Designing a minibinder against ribosomal RNA large subunit methyltransferase H

The binder covers a patch of bacterial ribosomal RNA large subunit methyltransferase H where helices and loops form a hydrophobic surface edged with polar and charged side chains. All structures and outcomes here come from structure prediction, with no binding measured.

Target sequence: MTIKFLCVGKITESYLQEAIEDYLKRLRHYTSIEYREIKAEKRKKTENDLQIRQREYERLCQAITPQELVIALDEHGTAYSSLEFSQLLAQYQRRGEVKTVTFVIGGATGFAEEFLRKARAIVSLSCMTFPHQLCRLILVEQVYRAYTILAGEPYHKM

Starting binder: HDPYRDMLRRAAEAFMASPDAQGDPEVARQARLLLREIERWRAEGFEEKTLFIIFKSNKKFILEEARRQ

A model of the two together, with the target as the first chain:
């Protein structure tokens, strides 16, 4: 099973980029990893947030095949404990039909409603609103933590 | 002791004592939520370097949101 991270926008802080790369390197010991950034949409002069979300939705759809299981990251999604999150990934891995699980982090304006409706799950990392670049670090750490739990390794504290 | 843990503790104390947190109840509230979340993640075994990065990045975000008025 491949874990794919699909993110809108670039990482601009070197300390975030380094931390994310470290966790991605650790993850590659457990499973196949894809990491992809797509261009963040710039607000056009007369554009509102909904129009930005629609253009980003179109770009996200171009980067996802129908066979990919999409998990959207949204502050209003379901919160999972680290153990529950590990069980969710184990469930997808057991089915054998799921080749790629794609975690999607949207742009600063969030997701189009159509994207959220098509996602298999909508997951929240915390009750706090985080900057989108920071959400990437927290997400890759949480996926790494889930794999250590599934492997029975001593990274996660009970 | 991990040096990032000491760095985070000092930075958190300075932030809570800062004019921004003392003068803006919303900044103070967001700071307390951030510190509560950091303690929860520390209890799960997050590395102290990662927690410090989370604090630094989210402090900047809290202050930027406050200035957008």
């Amino acid at each position: 099973m491949t874990i794919k991270f699909l993110c809108v926008g670039k990482i601009t802080e070197s300390y975030l980029q380094e931390a994310i790369e470290d966790y991605l390197k650790r993850l590659r010991h457990y499973t196949s990893i894809e990491y992809r950034e797509i261009k963040a949409e710039k607000r056009k002069k007369t554009e509102n947030d909904l129009q930005i979300r629609q253009r980003e939705y179109e770009r996200l759809c171009q980067a996802i095949t129908p066979q990919e299981l999409v998990i959207a990251l949204d502050e209003h999604g379901t919160a999972y404990s680290s153990l529950e999150f590990s069980q969710l990934l184990a469930q997808y891995q057991r089915r054998g039909e799921v080749k790629t699980v794609t975690f999607v982090i949207g742009g600063a304006t969030g997701f189009a409603e159509e994207f959220l409706r098509k996602a298999r799950a909508i997951v929240s990392l915390s009750c706090m609103t985080f900057p989108h670049q920071l959400c990437r670090l927290i997400l890759v750490e949480q996926v790494y933590r889930a794999y250590t739990i599934l492997a029975g390794e001593p990274y996660h504290k009970m | 002791h991990d040096p990032y843990r000491d760095m985070l503790r000092r930075a958190a104390e300075a932030f809570m004592a800062s004019p921004d947190a003392q003068g803006d109840p919303e900044v103070a509230r967001q700071a307390r939520l951030l510190l509560r979340e950091i303690e929860r993640w520390r209890a799960e075994g997050f590395e102290e370097k990662t927690l410090f990065i989370i604090f630094k990045s989210n402090k900047k975000f809290i202050l930027e949101e406050a200035r957008r008025q």

The binder meets this surface with its third and fourth helices and the loop between them. Each variant makes substitutions in the running best, initially the starting binder.

Problem: Binder Thr50 hydrogen-bonds to target Tyr23, Asn58 rests against target Phe130 and Leu134, and Phe61 meets target Thr129 and Pro131. What do T50F, N58F and F61T, all in helix 4, do together?

Solution: The variant scores below the start. Phe50 touches target Tyr23, Leu137, Ile138 and Glu141, Phe58 adds Pro131, and Thr61 keeps only Pro131. The added packing may not repay the lost hydrogen bond and the lost ring at 61.

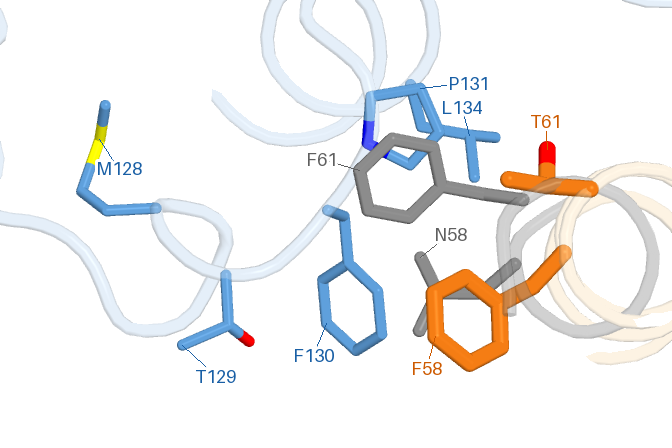
N58F and F61T near target Phe130, Pro131 and Leu134, with old side chains gray, new ones orange and target residues blue. Dashes in these pictures mark polar contacts in a single prediction; the description keeps to bonds found in a majority of the models.

Problem: Binder Ala43 in helix 3 grazes target Lys157, loop residue Gly45 brushes target Arg145, Tyr155 and Lys157, and Ile53 in helix 4 lies against target Tyr15 and Leu137. How do A43R, G45Q and I53M fare?

Solution: They score far below the start. The binder cannot be placed reliably, so no contacts explain the drop.

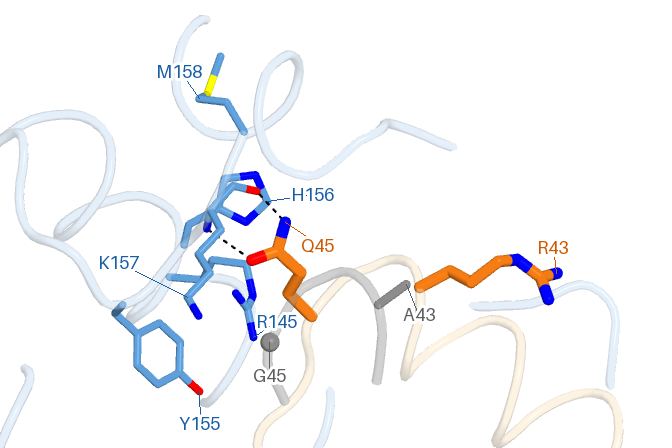
G45Q and A43R near target Arg145, Tyr155 and Lys157.

Problem: G45H, F46Y and E47M rewrite the binder's loop. Beside Gly45, Phe46 leans on target Glu141 and Arg145, while Glu47 makes a hydrogen bond to target Tyr23, a salt bridge to Arg26 and contact with Tyr155. What follows?

Solution: The result scores far below the start, with no dependable binding geometry. Losing Glu47's polar partners is one possible cause.

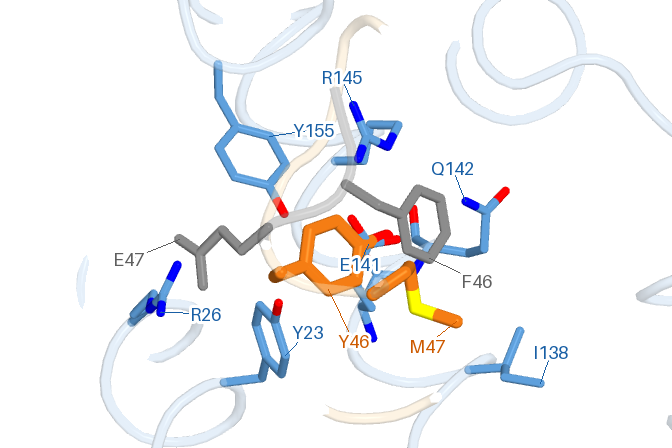
F46Y and E47M, overlaid on the earlier pose, near target Tyr23, Arg26 and Glu141.

Problem: In helix 3, binder Trp41 sits against target Phe130 and Ile138. What does W41F do alone?

Solution: It scores above the start and becomes the running best. Phe41 keeps both partners, and binder Phe46 gains contact with target Gln142. The smaller ring probably fits this hydrophobic spot more comfortably.

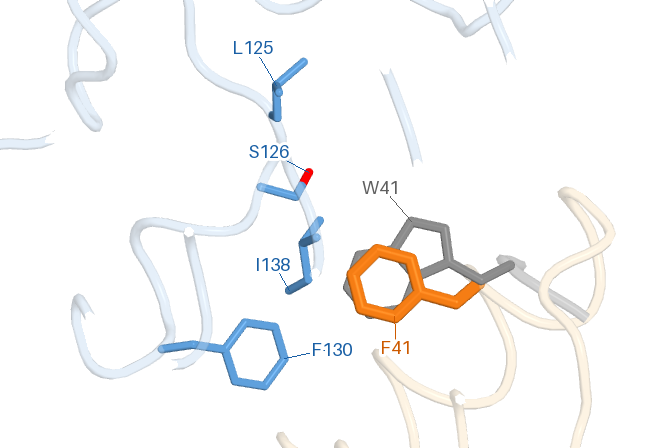
W41F beside target Phe130 and Ile138.

Problem: Binder Glu37 in helix 3 now skims target Ser126 and Phe130, Phe46 contacts target Glu141 and Gln142, and Glu47 retains its partners. Where do E37M, F46H and E47R land?

Solution: This variant scores far below the running best, and its placement is uncertain. Arg47 might repel target Arg26, though that substitution is not isolated.

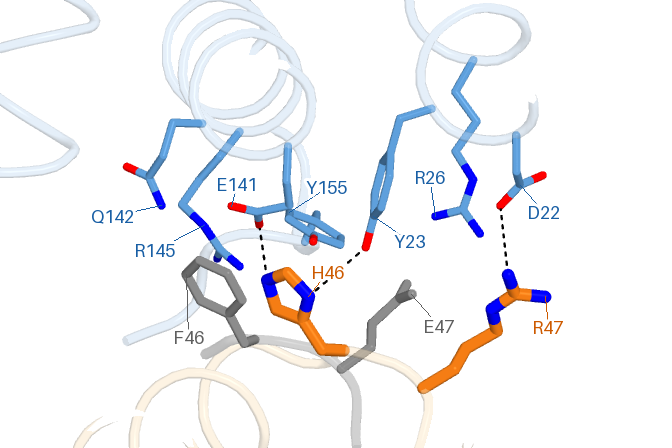
F46H and E47R near target Arg26, Glu141 and Gln142.

Problem: Binder Ile54 in helix 4 nestles against target Leu134 and Ile138. What if I54F accompanies F46Y and E47L, at the loop positions facing target Glu141 and Arg26?

Solution: Together they score far below the running best, and no convincing complex emerges. Crowding at 54 or disruption of the loop could be responsible.

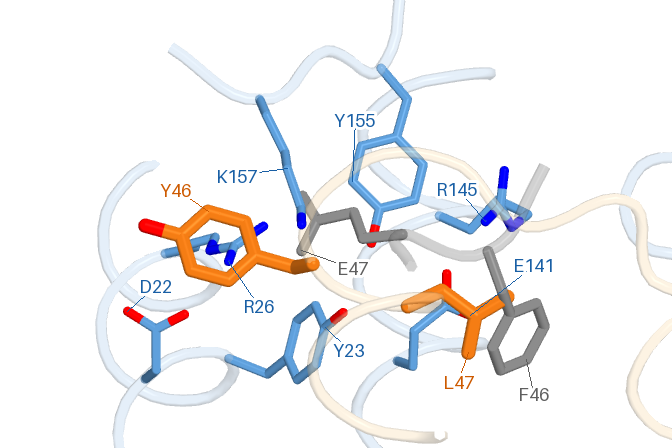
F46Y and E47L, overlaid on the earlier pose, near target Tyr23, Arg26 and Glu141.

Problem: Binder Phe52 in helix 4 has no consistent target partner. How does F52Y compare?

Solution: It scores about level with the running best and is not kept. Tyr52 also lacks a partner, which probably explains why the added hydroxyl matters little.

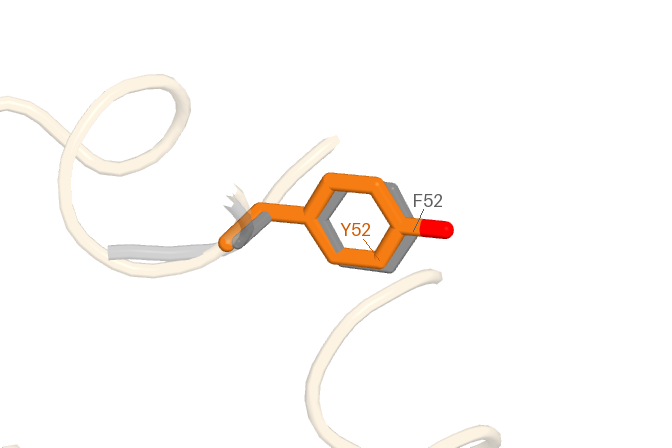
F52Y, with no target residue close enough to draw.

Problem: Binder Phe46 rests on target Glu141 and Gln142. What is the effect of F46D alone?

Solution: The variant scores far below the running best and has no reliable placement. Aspartate removes the ring and would put negative charge near target Glu141, and either could hurt.

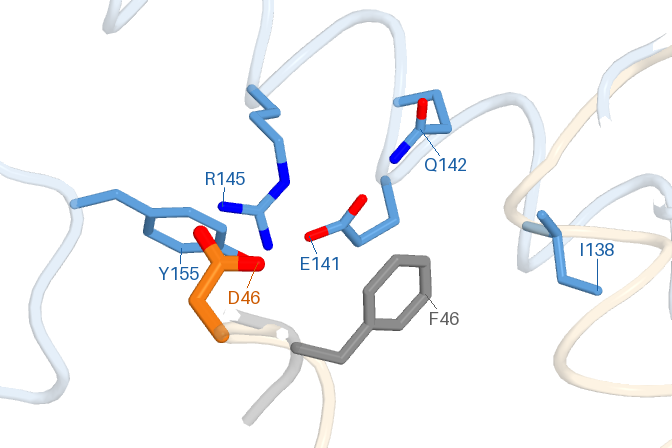
F46D, overlaid on the earlier pose, near target Glu141, Gln142 and Arg145.

Problem: Binder Glu47 engages target Tyr23, Arg26 and Tyr155. What happens with E47L by itself?

Solution: Leucine scores far below glutamate. It keeps the Tyr155 contact but loses the hydrogen bond and salt bridge, while binder Thr50 slips off target Leu137. Hydrophobic contact alone seems insufficient at 47.

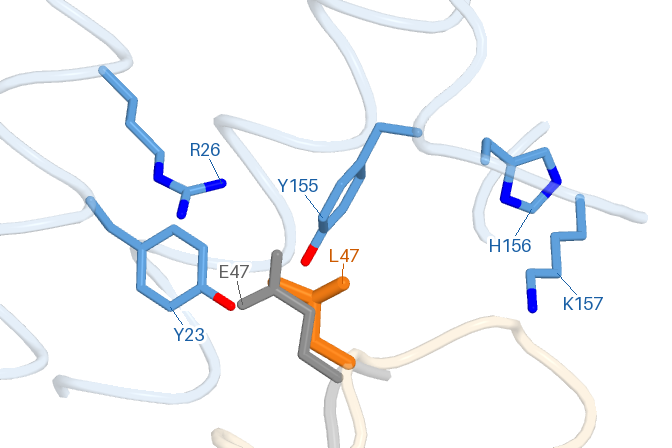
E47L beside target Tyr23, Arg26 and Tyr155.

Problem: In helix 3, binder Glu37 grazes target Ser126 and Phe130, and Arg40 grazes target Leu125 and Ser126. Binder Phe61 covers target Pro131. How do E37W, R40L and F61T perform?

Solution: The combination scores far below the running best. The modelled complex is too uncertain to reveal why.

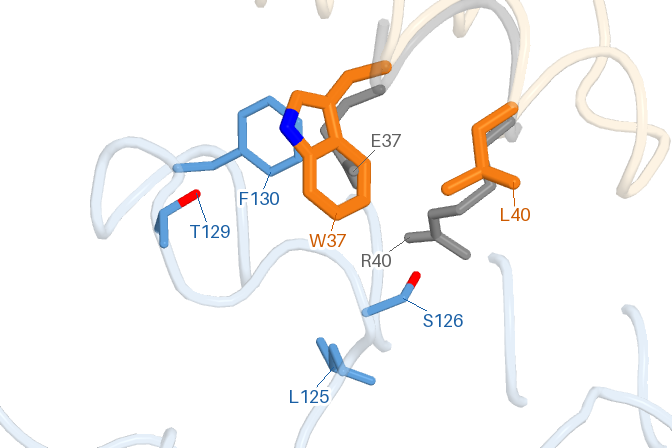
E37W and R40L near target Leu125, Ser126 and Phe130.

Problem: Binder Leu34 and Glu37 lightly touch target Phe130, while Phe41 presses against both Phe130 and Ile138. What do L34I, E37D and F41N do on helix 3?

Solution: They score far below the running best, leaving the binder's position unresolved. Polar asparagine at the hydrophobic site of Phe41 is a plausible, unproven cause.

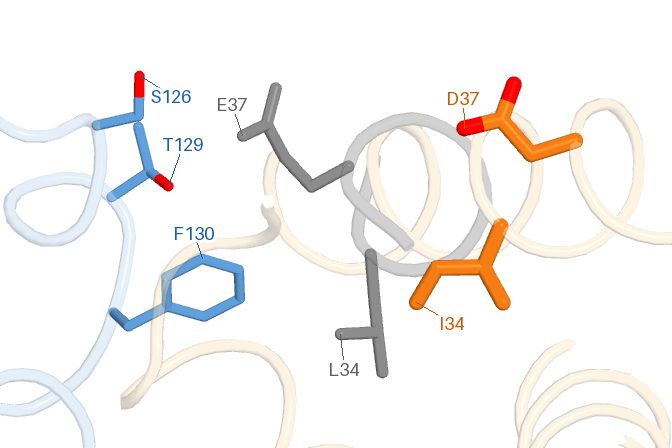
E37D and L34I, overlaid on the earlier pose, near target Ser126, Thr129 and Phe130.

Problem: The backbone of binder Gly45 hydrogen-bonds to target Arg145, Glu48 in helix 4 brushes target Lys157, and Asn58 contacts target Phe130 and Leu134. What comes of G45A, E48S and N58Q?

Solution: This variant scores above the running best, and all three substitutions carry forward. Ala45 keeps the backbone bond, and Ser48 has no lasting partner. Gln58 touches target Met128 and Phe130 and hydrogen-bonds to the Thr129 backbone. Its longer reach may help, though the credit cannot be separated.

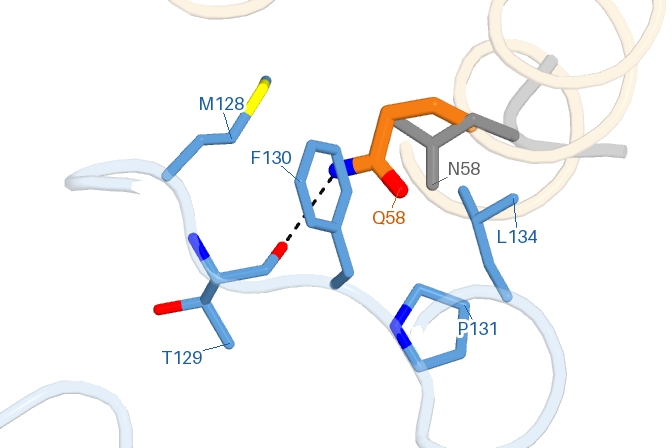
N58Q beside target Met128, Thr129 and Phe130.

Problem: Binder Arg40 and Gln58 now hydrogen-bond to the target backbone at Leu125 and Thr129 respectively, and Glu47 holds target Tyr23 and Arg26. How do R40T, E47Q and Q58M compare?

Solution: The trio scores far below the running best. Thr40 loses contact, Gln47 retains only target Tyr155, and Met58 spreads over target Met128, Phe130, Pro131 and Leu134. Broader packing apparently cannot replace the polar links.

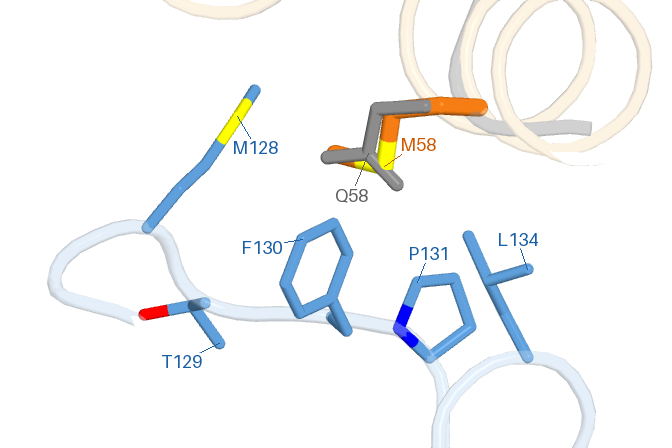
Q58M among target Met128, Phe130, Pro131 and Leu134.

Problem: Binder Ala45 bonds through its backbone to target Arg145, Glu47 pairs with target Tyr23 and Arg26, and Ile53 meets target Tyr15 and Leu137. What about A45G, E47D and I53M?

Solution: The variant scores roughly even with the running best, which stays. Gly45 keeps the bond, Asp47 only grazes target Tyr23, and Met53 retains Tyr15. New contacts may offset the losses: binder Glu37 reaches target Cys127, Thr50 meets target Leu137, and Ser57 makes a backbone hydrogen bond to target Tyr15.

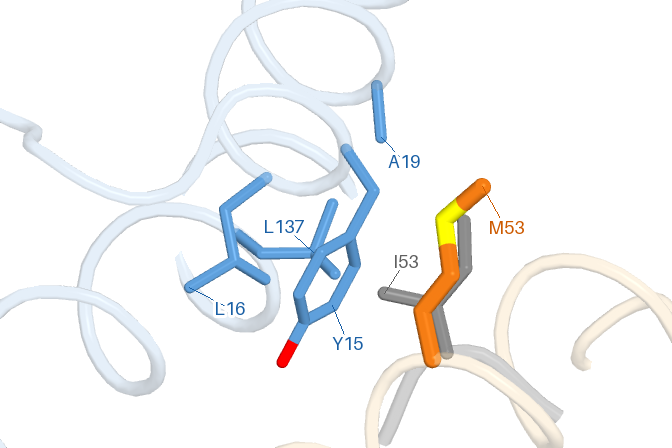
I53M near target Tyr15 and Leu137.

Problem: Binder Glu37 now hydrogen-bonds to target Ser126 and touches Met128, Glu47 pairs with target Arg26, and Gln58 bonds to target Thr129. Where do E37K, E47K and Q58S leave the design?

Solution: It scores far below the running best, without a trustworthy pose. Lys47 may repel target Arg26, and Ser58 is probably too short to reach Thr129.

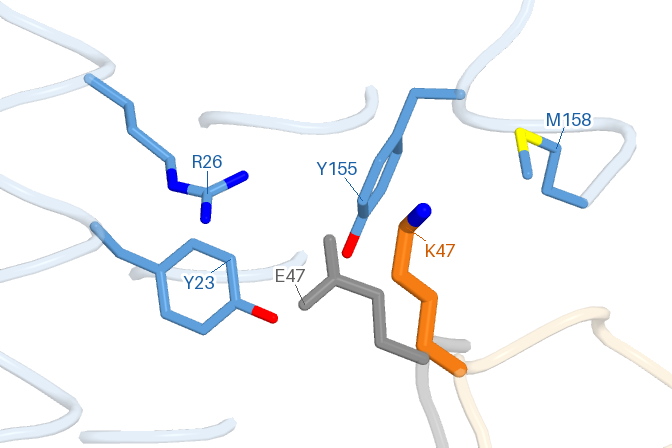
E47K near target Tyr23, Arg26 and Tyr155.

Problem: Binder Leu8 in helix 1 has no regular target contact. Glu44 in helix 3 hydrogen-bonds to target Ser82, and both it and Ala45 make backbone bonds to target Arg145. What do L8A, E44Q and A45G bring?

Solution: They score above the running best and are all kept. Ala8 stays off the interface, the existing bonds persist, and Gln44 adds a hydrogen bond to target Gln142. An amide can donate as well as accept hydrogen bonds, which may contribute, although E44Q is not tested alone.

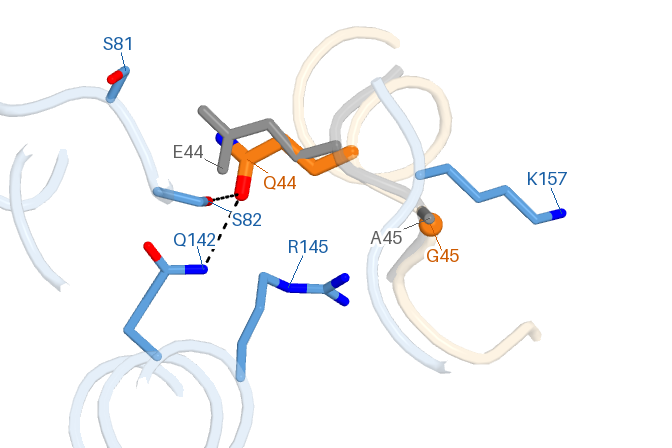
E44Q and A45G near target Ser82, Gln142 and Arg145.

Problem: Binder Arg40 bonds to target Leu125, Gln44 to target Ser82, Gln142 and Arg145, and Thr50 to target Tyr23 while touching Leu137. How do R40S, Q44D and T50I fare?

Solution: The result scores far below the running best. Ser40 loses contact, Asp44 gives up Gln142, and Ile50 merely rests on Tyr23. The combined loss of hydrogen bonds is a likely reason.

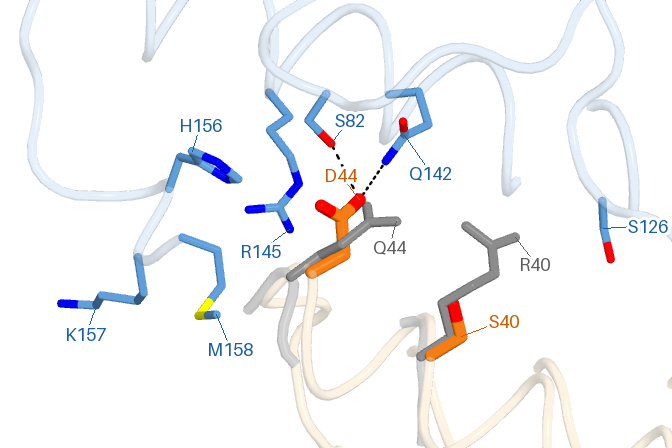
Q44D and R40S near target Ser82, Ser126 and Gln142.

Problem: Binder Phe41 contacts target Phe130 and Ile138, Ile53 contacts target Tyr15 and Leu137, and Phe61 contacts target Pro131. What happens with F41M, I53L and F61V?

Solution: This set scores below the running best. Met41 and Val61 keep their partners, Leu53 loses Leu137, and binder Ile54 gains target Phe130. All remain hydrophobic, so shape probably matters too.

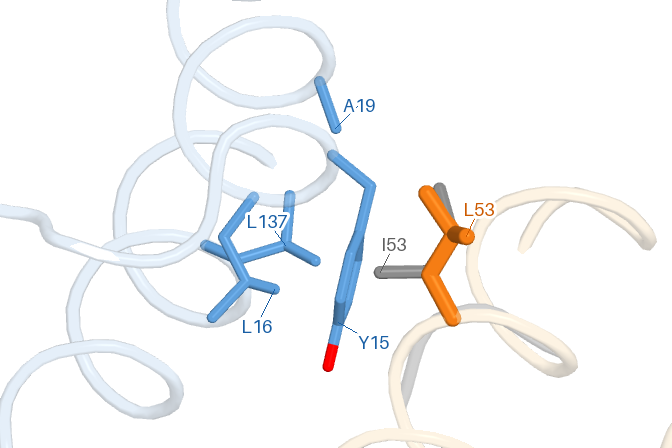
I53L near target Tyr15 and Leu137.

The overall best carries L8A, W41F, E44Q, E48S and N58Q. It scores far above the start, and its interface is confidently predicted.

Final binder: HDPYRDMARRAAEAFMASPDAQGDPEVARQARLLLREIERFRAQGFESKTLFIIFKSQKKFILEEARRQ

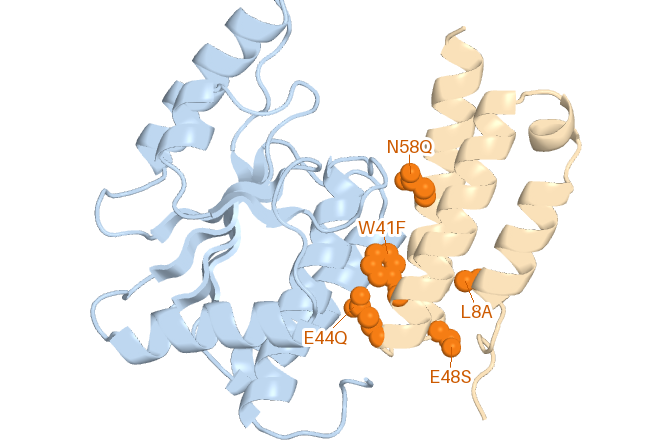
The final complex, with the target pale blue, the binder pale orange and side chains that differ from the start as orange spheres.

The predictions favor a closely fitted hydrophobic center: binder Phe41 against target Phe130 and Ile138, Ile53 against Tyr15 and Leu137, Ile54 against Leu134 and Ile138, and Phe61 over Pro131. In the binder's loop, they favor phenylalanine at 46 against target Glu141 and Gln142, and glutamate at 47 facing target Tyr23 and Arg26. Aspartate at 47 is tolerated in one combination, and glycine or alanine can serve at 45.

Around that center, they favor hydrogen-bonding side chains: binder Glu37 and Arg40 toward target Ser126 and Leu125, Gln44 toward Ser82 and Gln142, Thr50 toward Tyr23, and Gln58 toward the Thr129 backbone. Single substitutions support the choices at 41, 46 and 47, while the rest are inferred from combinations. For better predicted binding, avoid aspartate at 46, uncharged or positive side chains at 47, and trading polar links for hydrophobic bulk.